Interviewer: The target is a VOC domain-containing protein from an unclassified Sphingobium.

Target sequence: MVQAKFAFIKLIVGDLAGEQRFYEQAFGFTERGRFETAAFDEVILGQDGVDVTLMLLCYTDGRPLPDARVHGPTGFATDDIEIAHAVCVAAGASAKGPVLVVEGGIKVALLDDPEGHEIELCQFG

Starting minibinder: MLTLIFKKMSEARAEKLADALIKAFGVDEDDVDYEIVDFEDKDSGSLTVIRVYEDDDGNLVIVVENN

Here is the predicted structure of the unmutated complex.
């Protein structure tokens, strides 16, 4: 029996408002909650019908911003990867090469968000 | 205001891309101008964002080319 479910990941960001705007524009996230403390500010972003959330956390106590490339990319599925890719770039992402076809006919594309957090788009079928 | 300049794509693809960008940026459709330049009757191919900039009046301009 599985006793825990995957619930969220957190991105540590330097410009909380700018990163929030990017994810809202690029992927239709909406704010589901906000937590402000002396140590950090945090925004919880969700998509309709998706239980997993993306959290953006900005230190407010002077800690240095960690390297955005510490982890692999955050994955997003799409029915039209060329349109999703164009929307991401228009919203402020940087493309990291073209859309590629991988094994099984799946299409993928890599981008960086405005602060260098890597994004992977996937189109299945 | 959102200004969309779409190059080398069909009207159908341009409408689909425009709808996605309008939704992404949350603008009123009445505040969107778009045009197709160098028209080609293509519904597929790679989409490249050529430019994104704010003009002197504060309008967001997005130029996308279909290849």
């Amino acid at each position: 029996m599985v006793q825990a479910k995957f619930a969220f990941i957190k991105l540590i960001v330097g410009d909380l408002a700018g990163e929030q705007r990017f994810y809202e524009q690029a992927f239709g996230f909406t704010e589901r909650g906000r937590f402000e403390t002396a140590a950090f500010d945090e925004v919880i972003l969700g998509q309709d019908g998706v239980d997993v959330t993306l959290m953006l956390l900005c230190y407010t106590d002077g800690r240095p911003l960690p390297d955005a490339r510490v982890h692999g990319p955050t994955g997003f599925a799409t029915d039209d990867i060329e349109i999703a890719h164009a929307v991401c770039v228009a919203a402020g992402a940087s493309a990291k090469g073209p859309v590629l076809v991988v094994e099984g006919g799946i299409k993928v594309a890599l981008l960086d968000d405005p602060e260098g957090h890597e994004i992977e788009l996937c189109q299945f079928g | 205001m959102l200004t969309l300049i779409f190059k080398k794509m069909s009207e159908a693809r341009a409408e689909k891309l425009a709808d996605a960008l309008i939704k992404a940026f949350g603008v009123d459709e009445d505040d969107v101008d778009y045009e197709i330049v160098d028209f080609e009757d293509k519904d597929s191919g790679s989409l490249t964002v050529i430019r994104v900039y704010e003009d002197d009046d504060g309008n967001l301009v997005i130029v996308v080319e279909n290849n």

Designer: All structures and binding outcomes here are computational predictions, and none has been measured.

Interviewer: What does A18->L + S46->V do in the binder?

Designer: Predicted binding is about the same, so the starting sequence remains the working design. Position 18, in the first helix, makes no lasting target contact with either side chain, and loop residue 46 only grazes target E82 as serine or valine. Binder L17 takes over from K16 against target I83.

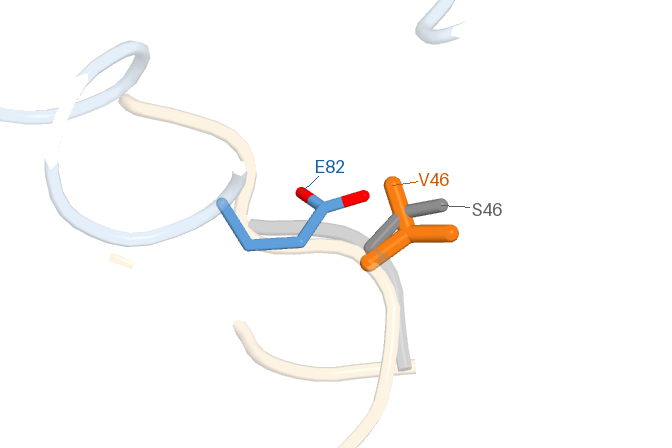
S46->V beside target E82, with the old side chain gray, the new one orange and target residues blue. In every panel, a dashed line is a polar contact in that particular model; a bond that most other predictions lack is treated as absent in the text.

Interviewer: And S46->P + D56->E + L60->K?

Designer: This is expected to be a stronger binder, and it becomes the working design. P46 brushes target E82 as serine did, while positions 56 and 60 stay out of the interface. Proline may stiffen the loop, but the contacts don't explain the gain, and no single substitution can take the credit.

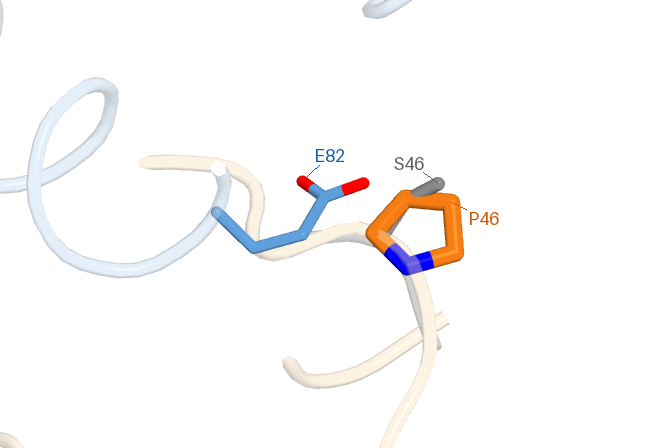
S46->P beside target E82.

Interviewer: How about P46->D + L47->F?

Designer: A weaker binder is expected, so neither is kept. On the third strand, F47 rests against target E82, I83 and A86, as leucine did. D46, however, brings a negative charge close to target E82. Repulsion is a plausible cause, though the bulkier ring could also contribute.

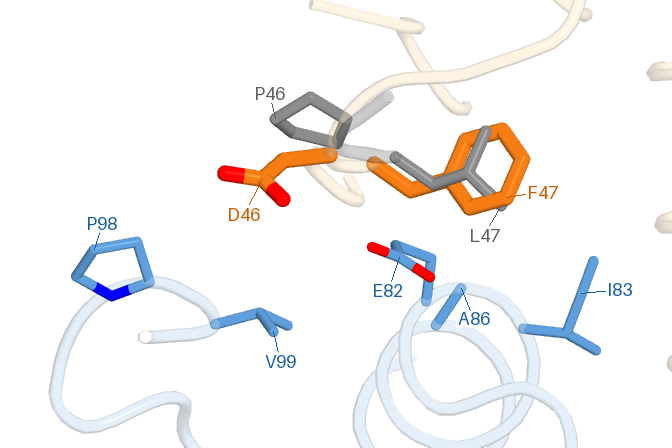
P46->D + L47->F with target E82, I83, A86, P98 and V99.

Interviewer: What comes of K16->I + A20->V + G45->S?

Designer: The variant is expected to be a far weaker binder and is dropped. Binder K16 forms a salt bridge with target D80 and lies against I83, A20 skims target I83 and V87, and G45 grazes target E82. The variant has no reliable placement, so its contacts are unknown, but isoleucine cannot form that salt bridge.

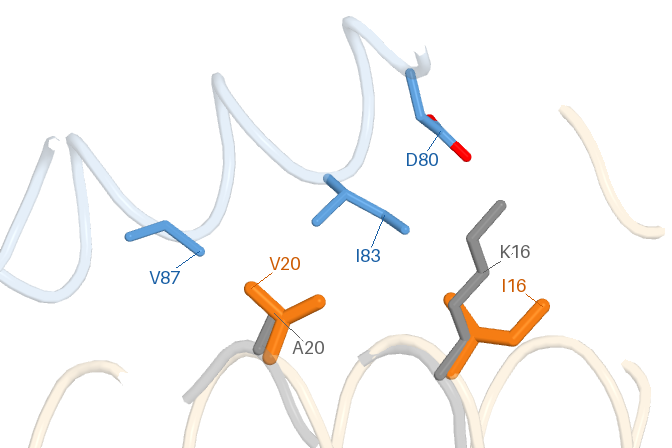
K16->I + A20->V with target D80, I83 and V87.

Interviewer: What about L21->R + F25->P + P46->R?

Designer: Much weaker binding is predicted, and the working design stands. Binder L21 covers target V87, and F25 lies across target Q25, A90 and A91. The new arrangement is uncertain. Arginine at 21 would put a charge on a nonpolar patch, and proline would remove the ring and might distort the helix, outweighing any attraction between R46 and target E82.

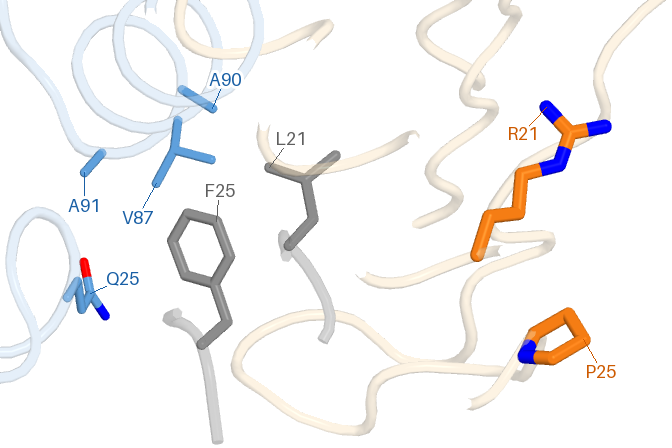
L21->R + F25->P overlaid on the earlier pose, with target Q25, V87, A90 and A91.

Interviewer: How does F25->L + L47->Q fare?

Designer: It is expected to bind far more weakly and is set aside. L25 keeps only target A90, while Q47 leaves target E82, I83 and A86 for P98. The binder shifts, and its V49 loses target A86 and V89. Binder R13 gains salt bridges to target D80 and E82, and L17 meets target I83, but these apparently cannot replace the lost packing.

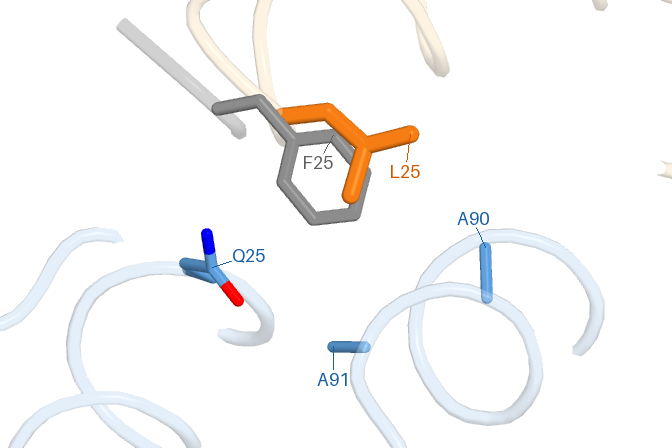
F25->L with target Q25, A90 and A91.

Interviewer: And L21->E + G45->A + V49->A?

Designer: The prediction is a much weaker binder, so none carries forward. No dependable pose emerges. Glutamate would place a charge where L21 meets target V87, and alanine would cover less of target A86 and V89 than binder V49 does. Losing glycine might also restrict the loop.

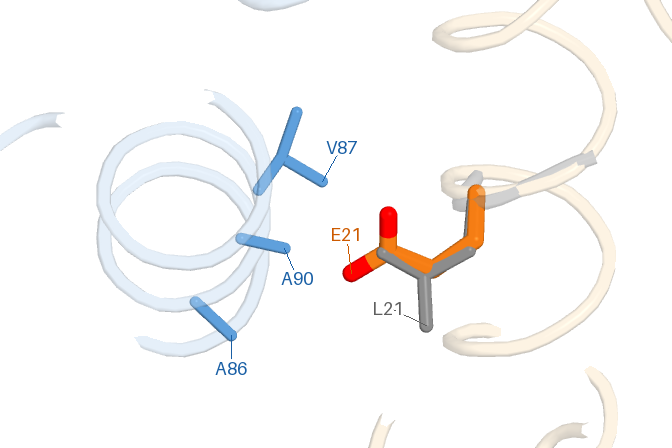
L21->E with target A86, V87 and A90.

Interviewer: What happens with K16->E + L17->S + L21->Q?

Designer: Expected binding falls sharply, and the working design stays. The new contacts can't be trusted, but E16 would face target D80 with a like charge. Serine and glutamine would also make the helix polar where its leucines lightly touch target I83 and A86 and cover V87.

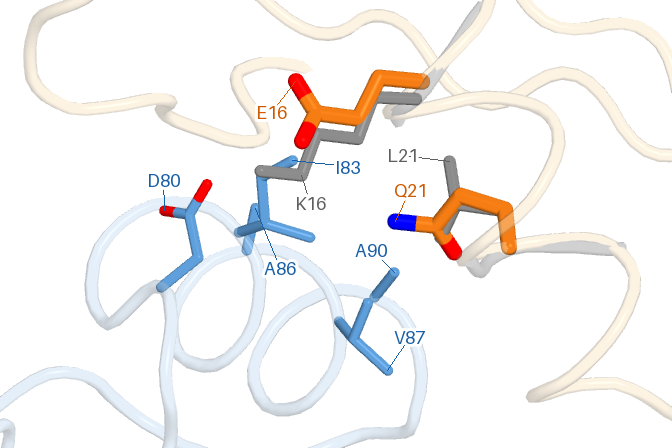
K16->E + L21->Q overlaid on the earlier pose, with target D80, I83, A86, V87 and A90.

Interviewer: What of L17->K + L47->E + V49->Q?

Designer: This is expected to be a far weaker binder and is discarded. Nonpolar side chains facing target I83, A86 and V89 all become charged or polar. With no clear placement, I can only infer that burying them is costly and that E47 may repel target E82.

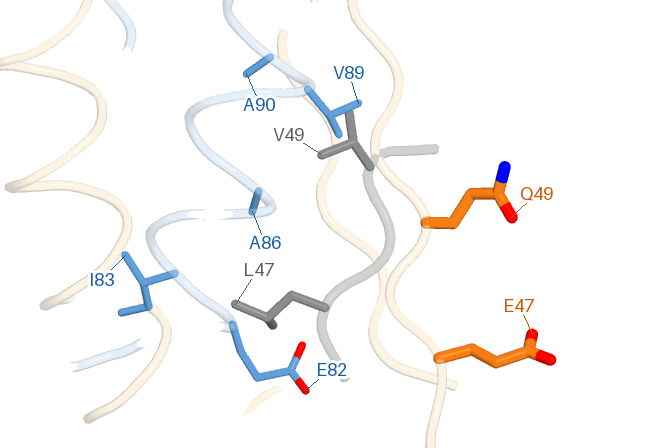
L47->E + V49->Q overlaid on the earlier pose, with target E82, I83, A86, V89 and A90.

Interviewer: How does the trial with A20->L + A24->Y + P46->K turn out?

Designer: A much weaker binder is expected, so nothing changes. Binder A20 skims target I83 and V87, A24 skims target Q25 and V87, and P46 brushes target E82. Where the variant sits is unclear. The alanines may let the helix approach closely, leaving little room for leucine or tyrosine.

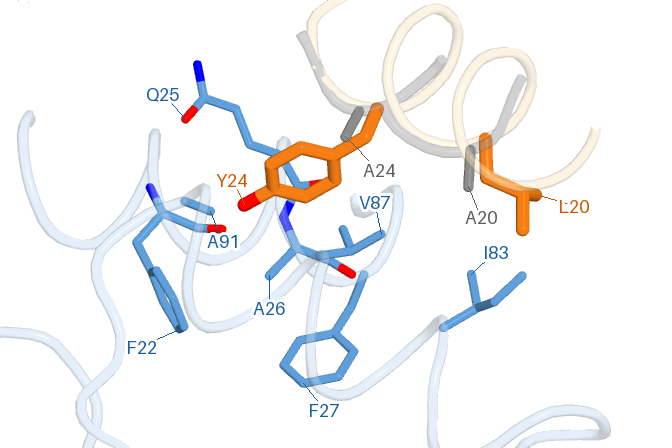
A20->L + A24->Y overlaid on the earlier pose, with target residues including Q25, I83 and V87.

Interviewer: And L21->I + P46->V + L47->M?

Designer: Binding is predicted to be far weaker, and all three are dropped. There is no trustworthy pose to explain it. Valine at 46 was tolerated earlier, which casts suspicion on replacing the leucines against target V87 and against E82, I83 and A86. Their replacements are still hydrophobic, so shape may matter too.

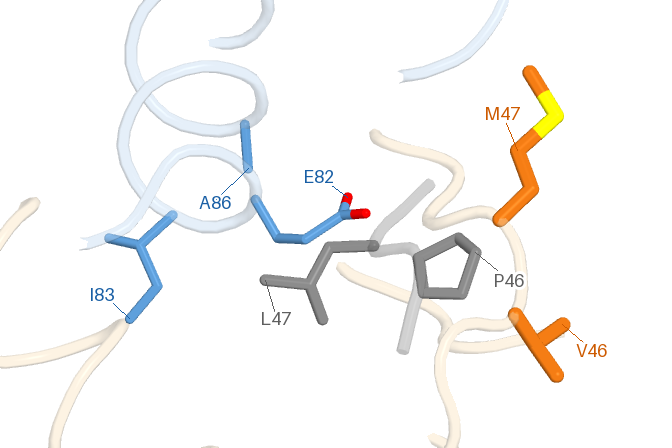
P46->V + L47->M overlaid on the earlier pose, with target E82, I83 and A86.

Interviewer: What follows from K16->G + A24->P + I62->L?

Designer: It is expected to be a much weaker binder and isn't kept. Its placement is unresolved. Glycine gives up the salt bridge to target D80, and both glycine and proline tend to destabilize helices. Any effect of reshaping binder I62, which meets target A90 from the fourth strand, can't be separated out.

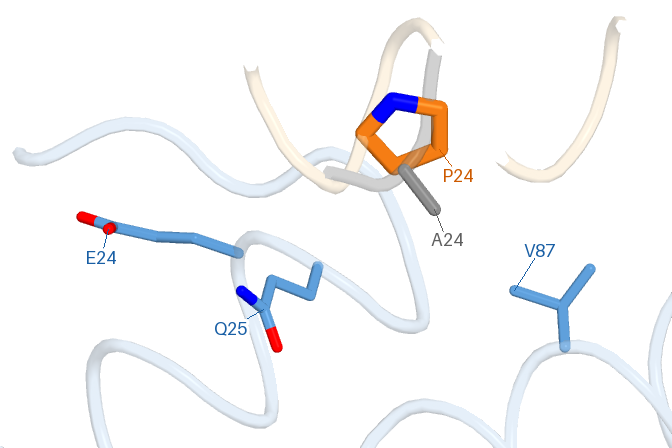
A24->P with target E24, Q25 and V87.

Interviewer: How about A24->L + L47->K?

Designer: Far weaker binding is expected, leaving the working design in place. Lysine could in principle pair with target E82, but binder L47 also covers nonpolar target I83 and A86, which suit a charge poorly. L24 may crowd target Q25 and V87. Both ideas are tentative, since the variant has no settled position.

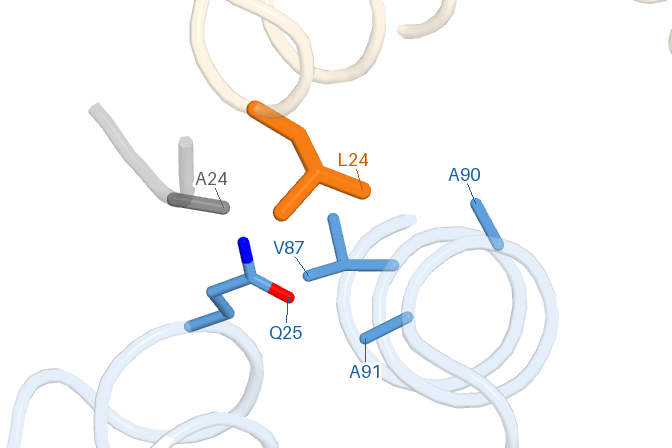
A24->L with target Q25, V87, A90 and A91.

Interviewer: What does E11->S + R13->D do?

Designer: It gives what is expected to be a much weaker binder, so both are dropped. Position 11 has no stable target contact either way. R13 grazes target E82, whereas D13 doesn't. Binder L47 loses target I83 and A86, and L17 replaces K16 against target I83. An acid near target D80 and E82 may be repelled, disturbing the packing nearby.

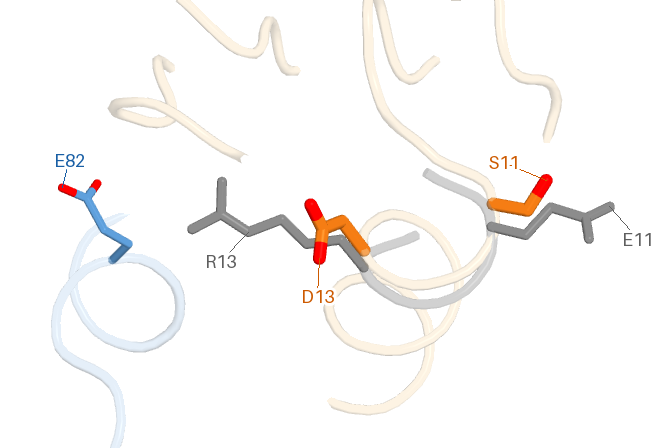
E11->S + R13->D with target E82.

Interviewer: And A20->L + F25->Y + V49->F?

Designer: Predicted binding drops steeply, and the variant is set aside. Each side chain grows: position 20 beside target I83 and V87, 25 against target Q25, A90 and A91, and 49 against target A86 and V89. Crowding is plausible, although no reliable pose confirms it.

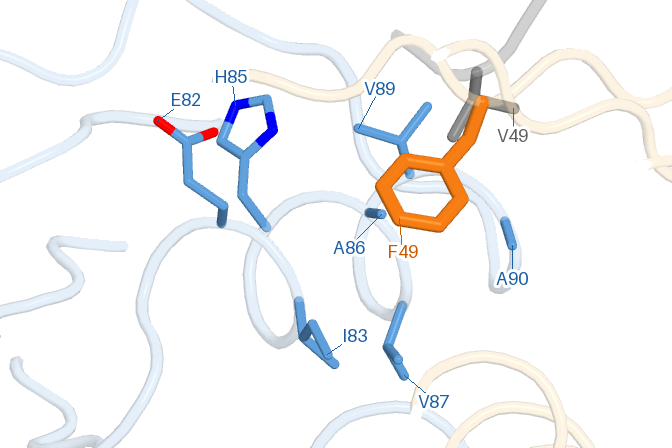
V49->F overlaid on the earlier pose, with target residues including H85, A86 and V89.

Interviewer: What about K16->R + L21->Y + L47->P?

Designer: A far weaker binder is expected, and the working design holds. The new contacts are uncertain. Arginine preserves the charge facing target D80, but tyrosine adds bulk at target V87. Proline may disrupt the strand while giving up leucine's fit against target E82, I83 and A86.

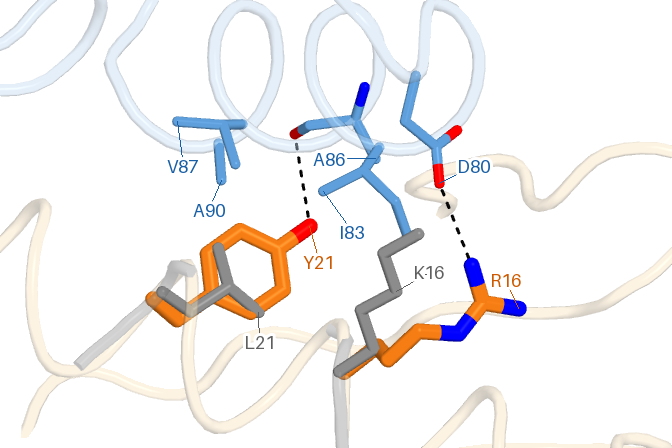
K16->R + L21->Y with target D80, I83, A86, V87 and A90.

Interviewer: How does I22->M + Y34->L fare?

Designer: This variant is expected to be a stronger binder and becomes the working design. Neither position 22 in the helix nor 34 in the second strand holds a target contact, before or after. Contacts at these positions therefore don't explain the gain, though the pair might adjust the binder's internal packing.

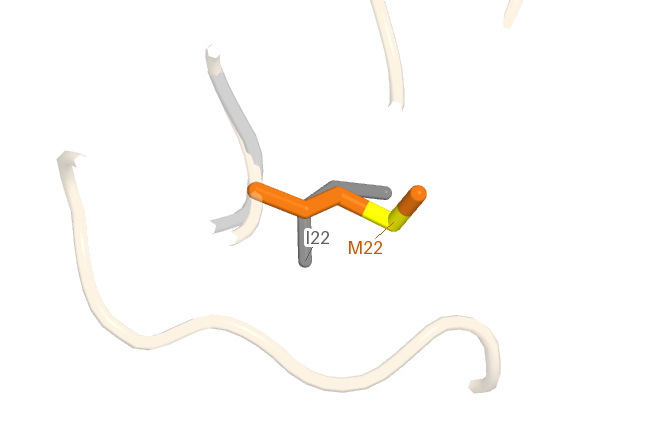
I22->M, with no target residue near enough to draw.

Interviewer: And F6->P + T48->E?

Designer: It is expected to bind about equally well, so the working design is unchanged. Neither strand position engages the target with its old or new side chain. Neighboring side chains in a strand point opposite ways, which may be why a charge is tolerated between binder L47 and V49.

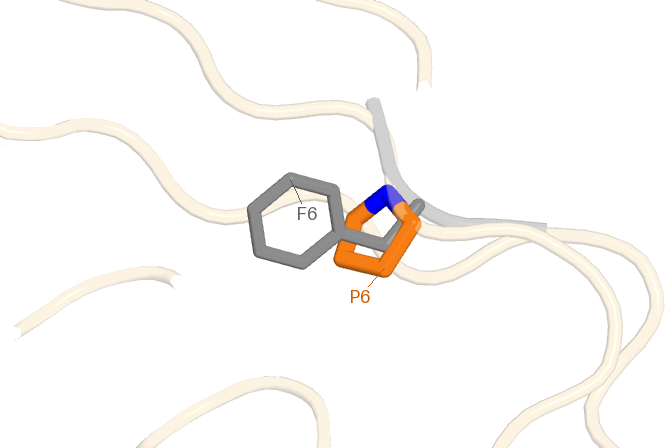
F6->P, with no target residue near enough to draw.

Interviewer: What happens with A24->L + G45->L + L47->E?

Designer: Expected binding is far weaker, and none is retained. Binder A24 now rests against target Q25, where leucine may not fit, and L45 could constrain the loop. Glutamate at 47 would bring an acid to target E82 and nonpolar I83 and A86. These remain inferences, as the variant can't be placed reliably.

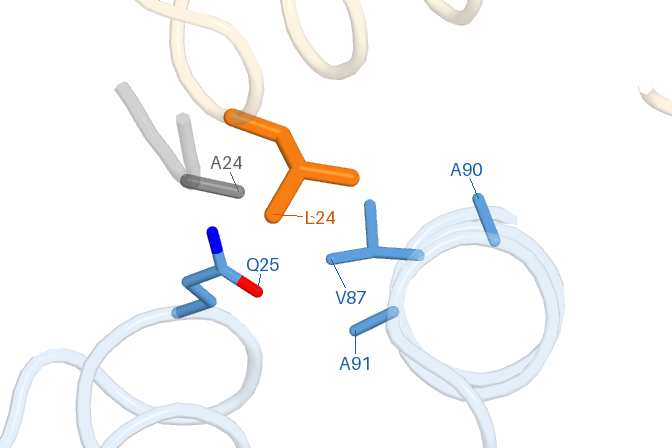
A24->L with target Q25, V87, A90 and A91.

Interviewer: Which design is best overall?

Designer: The one carrying I22->M + Y34->L + S46->P + D56->E + L60->K. It is expected to be a far stronger binder than the start, and its interface is predicted with confidence.

Final sequence: MLTLIFKKMSEARAEKLADALMKAFGVDEDDVDLEIVDFEDKDSGPLTVIRVYEDEDGNKVIVVENN

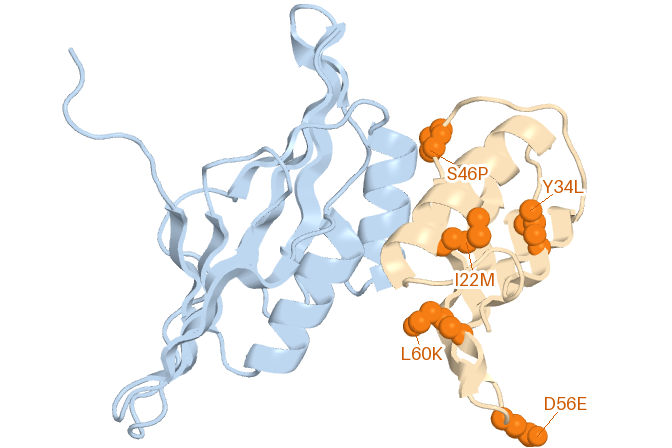
The final complex, with the target pale blue, the binder pale orange and side chains that differ from the start as orange spheres.

Interviewer: What does this target want from a binder?

Designer: The predictions favor a closely fitted nonpolar face against the target helix that carries E82 through A91. From the binder's helix, L17 meets target I83, L21 meets target V87, A24 meets target Q25, and F25 spans target Q25, A90 and A91. From its strands, L47 covers target E82, I83 and A86, V49 covers target A86 and V89, and V52 and I62 meet target A90.

In the binder, they favor leucine at 17, 21 and 47, phenylalanine at 25, alanine at 20 and 24, and branched nonpolar side chains at 49, 52 and 62. Keeping R13 and K16 near the target's acidic D80 and E82 also looks prudent, although the K16 salt bridge is not among the final contacts.

They disfavor polar or charged groups on the nonpolar face, extra bulk, proline in the contacting helix or strand, and acids near target D80 and E82. Because the substitutions came in groups, each preference is an inference. Both predicted gains come from leaving the central contact residues intact and changing positions at the edge of the interface or away from it.